The target is 4-hydroxy-tetrahydrodipicolinate synthase from Bacteroidota.

Target sequence: MTEQLKGTGVALVTPFDQDGNIDFDSLRKLINHIIDNQAEFLVPLGTTGESATLSKEEKKRVFDFVAEVTAGRAPLVAGIGGNNTAELLDCLRAFDHTAYTAILSVSPYYNKPSQEGLFQHFKMLASESPLPLIIYNIPGRTGSNITAETTLRLAEVPNISGVKEASANFEQFMEIIRHMPPDFCFLSGDDGLALPIIALGGHGVISVAGNAFPKDVSDMVRHCLRGDFAEARKLHYKLAALIPLLFEEGNPAGIKAFLRELSICGDTLRLPLVRPGNVLREKISKAVENY

Starting minibinder sequence: MPSFADLSPRQKKAVRNADAAEARYRAAREEVQRLAREGAPERDRERARRRADRLMDELFAAFFKALDALGLLVDPGFDPGESEEEFRRRLRR

All structures and binding effects described here are computed predictions, not measurements.

## Design 1

The binder is altered by V15I/F87Y/R88V, and its predicted grip on the target loosens greatly. Ile15 meets the target's Phe170, Glu171 and Met174, as valine does. In helix 3, Tyr87 keeps the target's Arg233 but loses Lys234 and Tyr237, while Val88 picks up Lys234. The binder's N-terminal contacts with target Arg178 also weaken, so no single loss explains the drop. The starting sequence remains the working design.

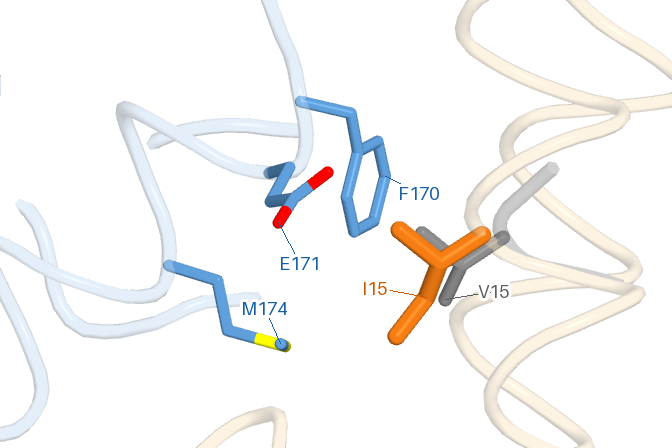
V15I beside target Phe170, Glu171 and Met174, with the old side chain gray, the new one orange and target residues blue. Dashes in these pictures mark polar contacts in a single prediction; only those that persist from model to model count as bonds in the text.

## Design 2

Against the working design, the D19L/M56F/L67R variant loses heavily on predicted affinity, and no reliable pose emerges. Asp19 in helix 1 normally hydrogen-bonds to the target backbone at Phe170 and Glu171, which a leucine side chain cannot do. Leu67 in helix 2 lies against target Phe170, Pro196, Ala199 and Leu200, a greasy setting likely to disfavor arginine. Either swap could account for the result.

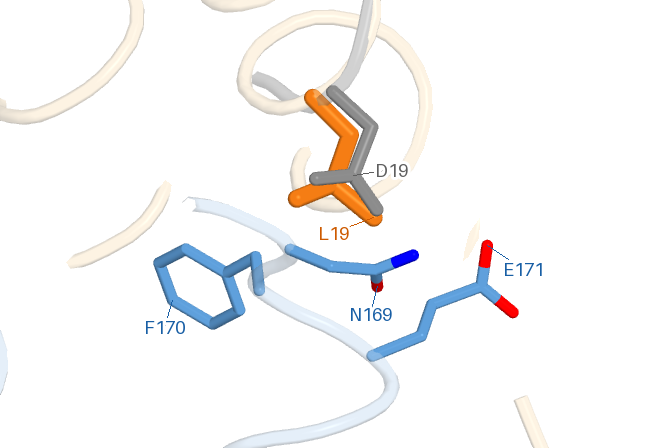
D19L, laid onto the earlier pose, near target Asn169, Phe170 and Glu171.

## Design 3

D19E/F63L/L73K, when placed in the working design, shifts predicted binding very unfavorably. The complex is too uncertain to show new contacts. Glutamate keeps the charge of Asp19 but lengthens its reach, Leu63 removes a ring that rests on target Phe170, Leu193 and Pro196, and Lys73 puts a charge where leucine meets target Phe229. Each could plausibly spoil the fit.

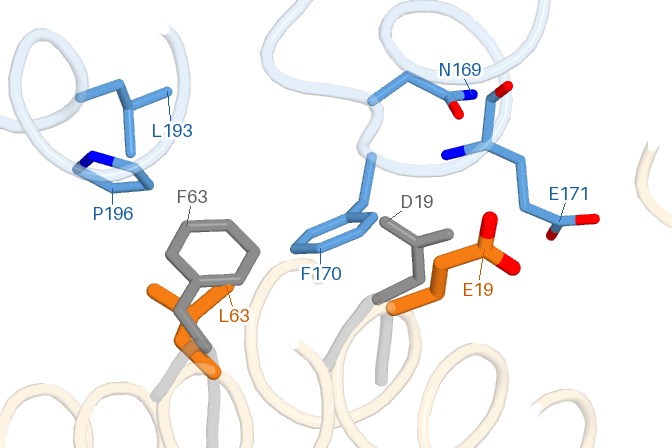
D19E and F63L, laid onto the earlier pose, with target Phe170, Glu171, Leu193 and Pro196.

## Design 4

With M1P/S3A/E82Y, the binder's modelled grip loosens. Pro1 keeps the target's Met174 and Arg178 and adds Ile177, but gives up Leu200 and the backbone hydrogen bond to Arg178. Ala3 sits against that arginine as serine does. Tyr82 cannot replace the glutamate's salt bridge to target Arg233 and finds no lasting partner. The cost may come from either end of the binder.

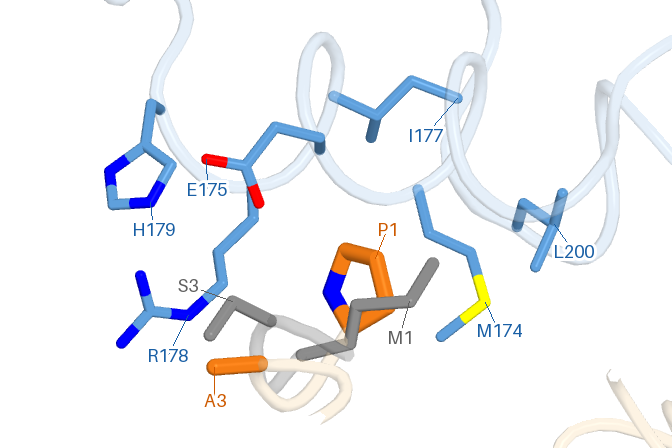
M1P and S3A near target Met174, Ile177, Arg178 and Leu200.

## Design 5

The A36H/R45H/L91Y variant falls far behind the working design in predicted affinity and has no dependable pose. Arg45 in helix 2 forms salt bridges with target Glu248 and Glu249, and a shorter, mostly neutral histidine is unlikely to sustain them. The other swaps enlarge Ala36, which grazes the same glutamates, and Leu91, which touches target Lys234.

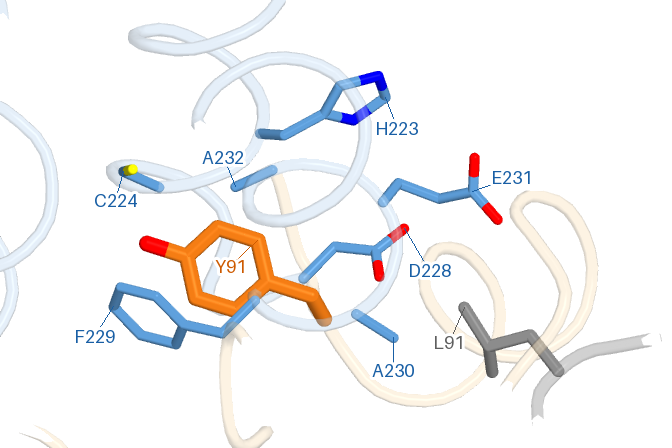
L91Y, laid onto the earlier pose, near target Phe229, Ala230 and Glu231.

## Design 6

Placing S3Y/M56W/L70W in the working design is expected to harm binding severely, and the binder's position becomes uncertain. Large rings replace Ser3, beside target Arg178; Met56, just brushing target Ala240 and Pro244; and Leu70, against target Phe170 and Met174. Crowding is a reasonable guess, though its location is unknown.

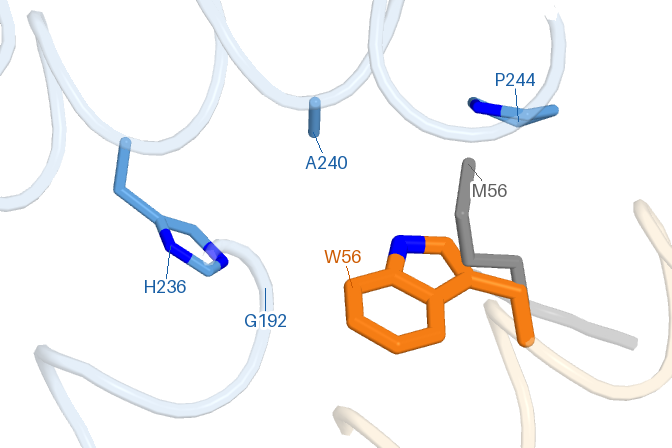
M56W with target Gly192, His236, Ala240 and Pro244.

## Design 7

The swaps D6M/F78A/R90A loosen the predicted grip. Position 6 makes no stable target contact before or after. Ala90 removes a positive charge near target Arg233, which might be expected to help, but Ala78 barely reaches that arginine where phenylalanine lies against it. Binder Glu82 also loses its salt bridge there. Thinner coverage of Arg233 may outweigh the relief from repulsion.

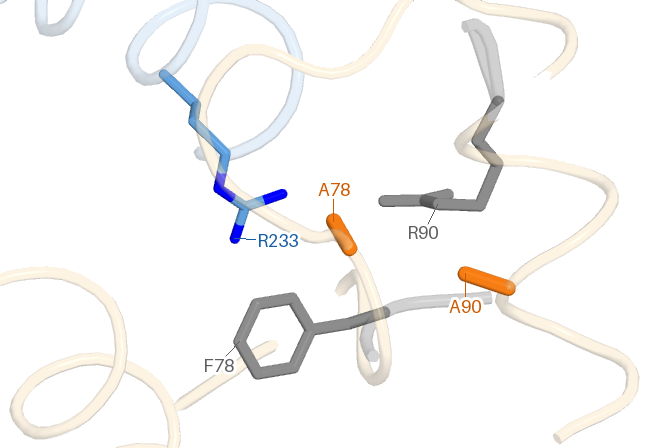
F78A and R90A around target Arg233.

## Design 8

Against the working design, M1V/L73F/G77D wins on predicted affinity. Val1 keeps the target's Met174, Arg178 and Leu200 and adds Ile177, although the backbone hydrogen bond to Arg178 is absent here. Loop residue Phe73 reaches beyond target Phe229 to Arg233, and binder Phe64 gains target His236. Asp77, like the glycine it replaces, has no regular target contact.

Broader packing probably helps, as an aromatic face suits both a neighboring ring and an arginine, but the credit cannot be divided among the swaps. This becomes the working design.

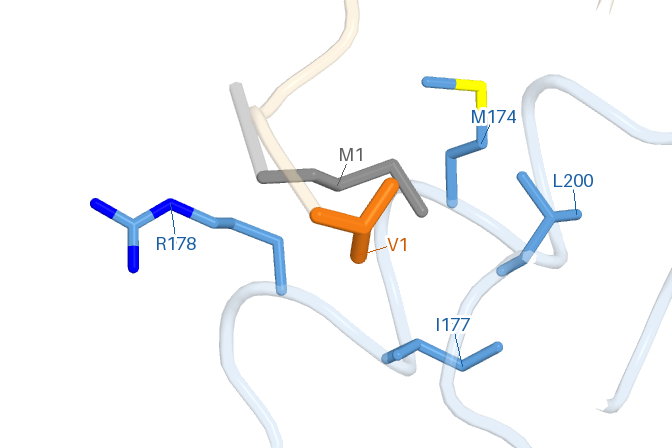
M1V among target Met174, Ile177, Arg178 and Leu200.

## Design 9

F60L/L67F/R88N, introduced into the working design, shifts computed binding sharply for the worse and leaves no trustworthy pose. Phe60 in helix 2 spans target Gly192, His236, Tyr237 and Ala240, which leucine may cover poorly. Phe67 puts a rigid ring where leucine fits against target Pro196, Ala199 and Leu200. Arg88 only skims target Tyr237, so the helix 2 swaps are the likelier causes.

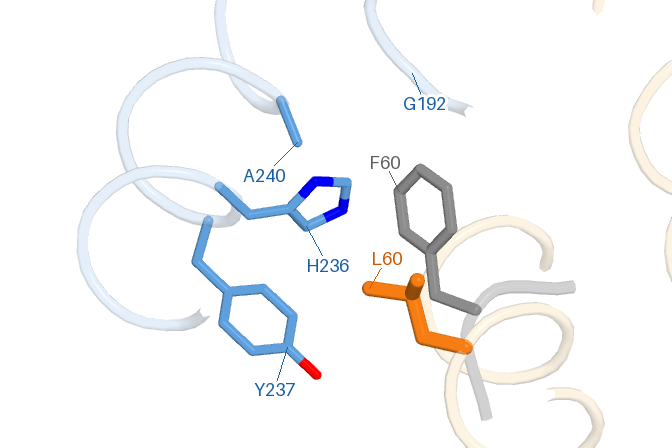
F60L with target Gly192, His236, Tyr237 and Ala240.

## Design 10

Altering the binder by A18Q/Y25E/F73I greatly weakens its predicted hold. Gln18 makes fuller contact with target Phe170, but Glu25 loses the tyrosine's light touch on target Ile243, and Ile73 loses target Phe229 and Arg233 altogether. Binder Phe63 also trades target Leu193 for His236. Since leucine and phenylalanine at 73 both reach Phe229, shape seems to matter there as well as hydrophobicity.

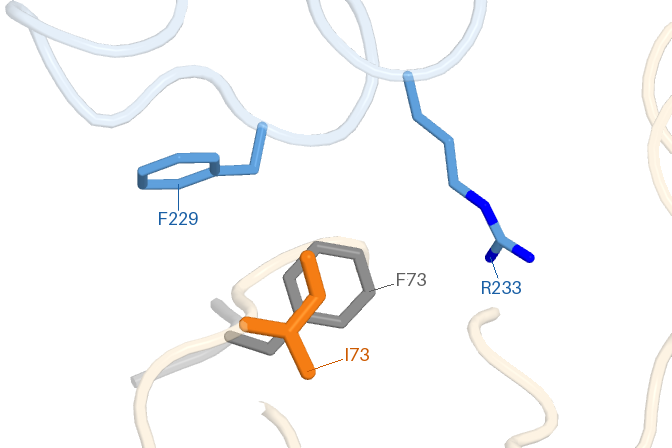
F73I beside target Phe229 and Arg233.

## Design 11

The S3A/E22W/F78Y variant loses to the working design by a wide margin in modelled affinity. Ala3 exchanges the serine's hydrogen bond to target Glu175 for contact with Arg178. Trp22 stays against target Ala168 and adds a hydrogen bond to its backbone, while Tyr78 keeps target Arg233. These modest changes do not explain so large a fall.

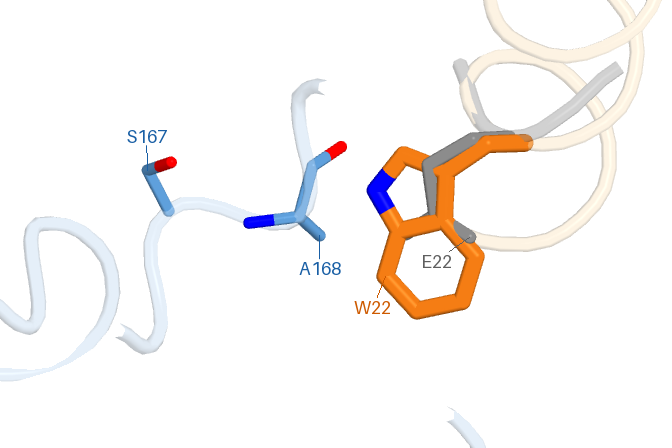
E22W next to target Ser167 and Ala168.

## Design 12

In the working design, D19E/E42I/D53E has a strongly unfavorable effect on predicted binding. Glu19 still hydrogen-bonds to the target backbone at Glu171, but loses the bond at Phe170 and the contact with Asn169. Ile42 keeps target Val279, Glu53 settles against target Pro244, and binder Arg49 packs less against target Glu248. Together with designs 2 and 3, this suggests that position 19 needs the aspartate's short reach, though it is never swapped alone.

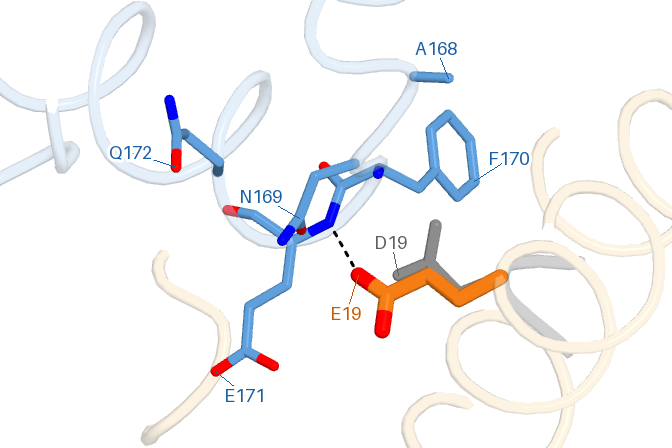
D19E with target Asn169, Phe170 and Glu171.

## Design 13

F4R/Q33M/M56T leaves the binder with a far looser predicted grip and no credible pose. Arg4 might have paired with target Glu171, but it removes the ring that rests there. Met33 lacks the amide with which glutamine hydrogen-bonds to the target backbone at Phe247, and Thr56 may be too short to meet target Pro244 as methionine does. Their separate effects are unknown.

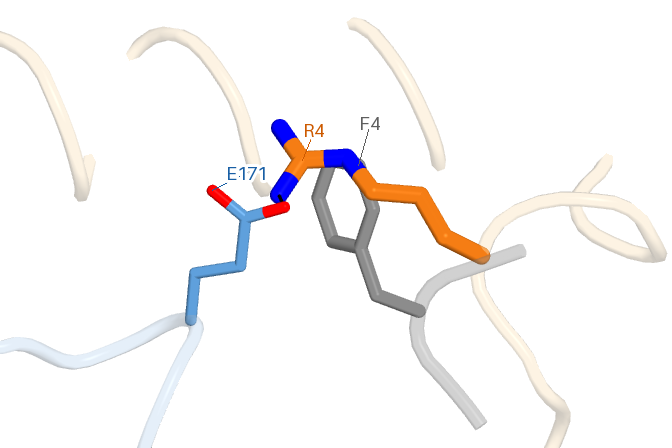
F4R near target Glu171.

## Design 14

Against the working design, E22A/L59Q/F87M comes out ahead on predicted affinity. Ala22 largely withdraws from target Ala168, and Gln59 brushes target Leu193 where leucine has no steady contact. Met87 keeps target Arg233 and Tyr237 but releases Lys234. Elsewhere, binder Val15 gains target Glu171, Met56 gains target Ile243, and Arg88 gains target Tyr237.

Binder Glu82 loses its salt bridge to target Arg233, so that pairing appears dispensable. The swapped residues add little contact themselves, and the benefit may come from their neighbors settling better. This becomes the working design.

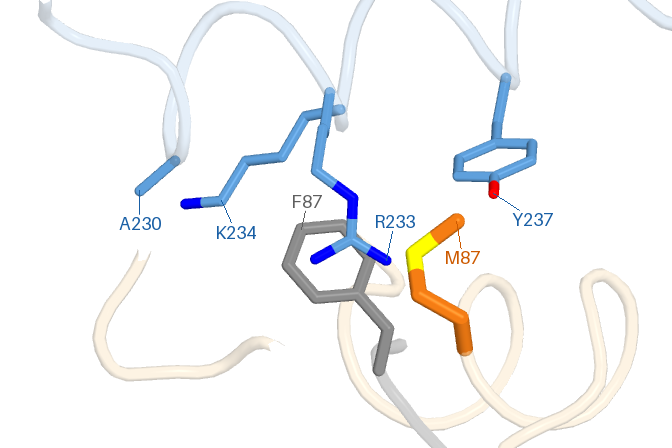
F87M with target Arg233, Lys234 and Tyr237.

## Design 15

Q33R/L67Y/V74K, when added to the working design, moves expected binding far in the unfavorable direction. Arg33 stays against target Glu248 but loses the backbone hydrogen bond at Phe247, and Lys74 loses a faint contact with target Phe229. Tyr67 keeps the leucine's partners and hydrogen-bonds to the backbone of target Pro196.

However, binder Leu7 leaves target Met174, and Val15 leaves target Phe170 and Glu171, while Arg26 and Arg29 reach target Ala168 and Pro244, respectively. The larger ring may be levering helix 1 out of place.

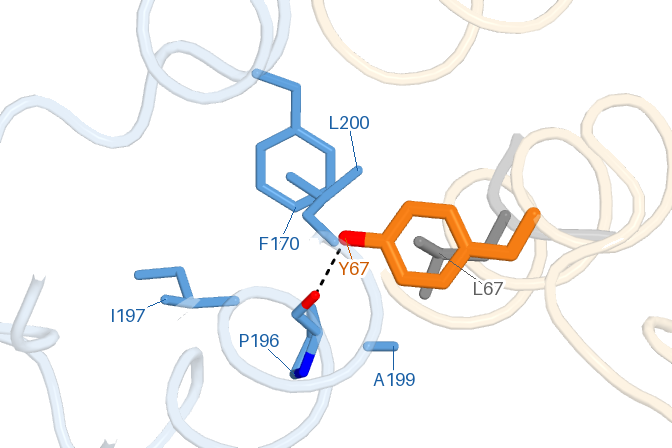
L67Y among target Phe170, Pro196, Ala199 and Leu200.

## Design 16

The binder is altered by R45E/E46Q/L67F, and its computed grip weakens drastically, with no reliable pose. Glu45 would face target Glu248 and Glu249 with a like charge, and Gln46 removes the charge that pairs with target Lys283. Phe67 again adds bulk at a site where every replacement for leucine accompanies a large predicted loss.

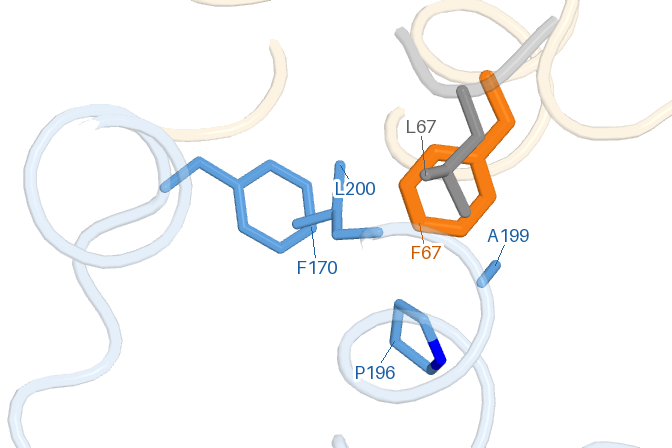
L67F with target Phe170, Pro196, Ala199 and Leu200.

## What the predictions favor

The best overall is design 14, which carries M1V/E22A/L59Q/L73F/G77D/F87M. It is predicted to bind far better than the starting sequence, with a confidently modelled interface.

Final sequence: VPSFADLSPRQKKAVRNADAAAARYRAAREEVQRLAREGAPERDRERARRRADRLMDEQFAAFFKALDALGLFVDPDFDPGESEEEMRRRLRR

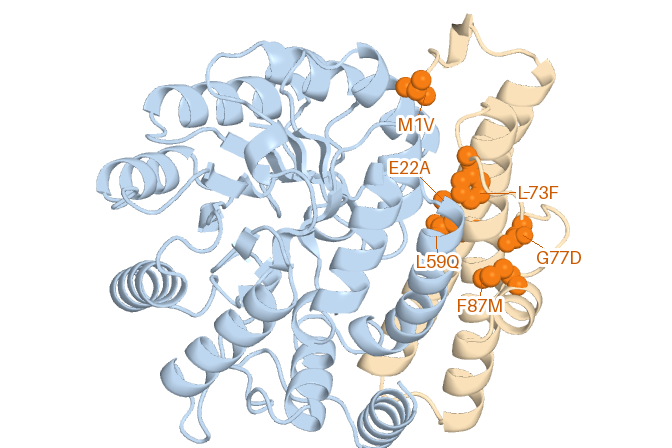
The final complex, with the target pale blue, the binder pale orange and side chains that differ from the start as orange spheres.

Because every design combines swaps, preferences at single positions are inferences. The predictions favor a closely fitted hydrophobic center. Binder Val15, Phe63, Leu67 and Leu70 gather around target Phe170, with Leu67 extending to Pro196, Ala199 and Leu200. Binder Phe60 and Phe64 cover target His236 and Tyr237, and flexible Met56 meets target Ile243 and Pro244.

Polar contacts appear to need exact length and charge. The models favor binder Asp19 against the target backbone at Phe170 and Glu171, Gln33 against the backbone at Phe247, Arg45 and Arg49 at the acidic Glu248 and Glu249 patch, and Glu46 opposite target Lys283.

The predicted gains come with swaps around the edges. These include valine at binder position 1, against target Met174, Ile177 and Arg178; phenylalanine at 73, against target Phe229 and Arg233; and methionine at 87, against target Arg233 and Tyr237. Binder Phe78 and Asp75 also engage that arginine, through a ring and a negative charge.

The predictions argue against rings or charge at binder position 67, extra bulk at 56 or 70, smaller side chains at 60 or 63, a longer or nonpolar residue at 19, and loss of positive charge at 45. A new hydrogen bond is not enough to recommend a swap, since Trp22 and Tyr67 each add one in designs predicted to bind far worse.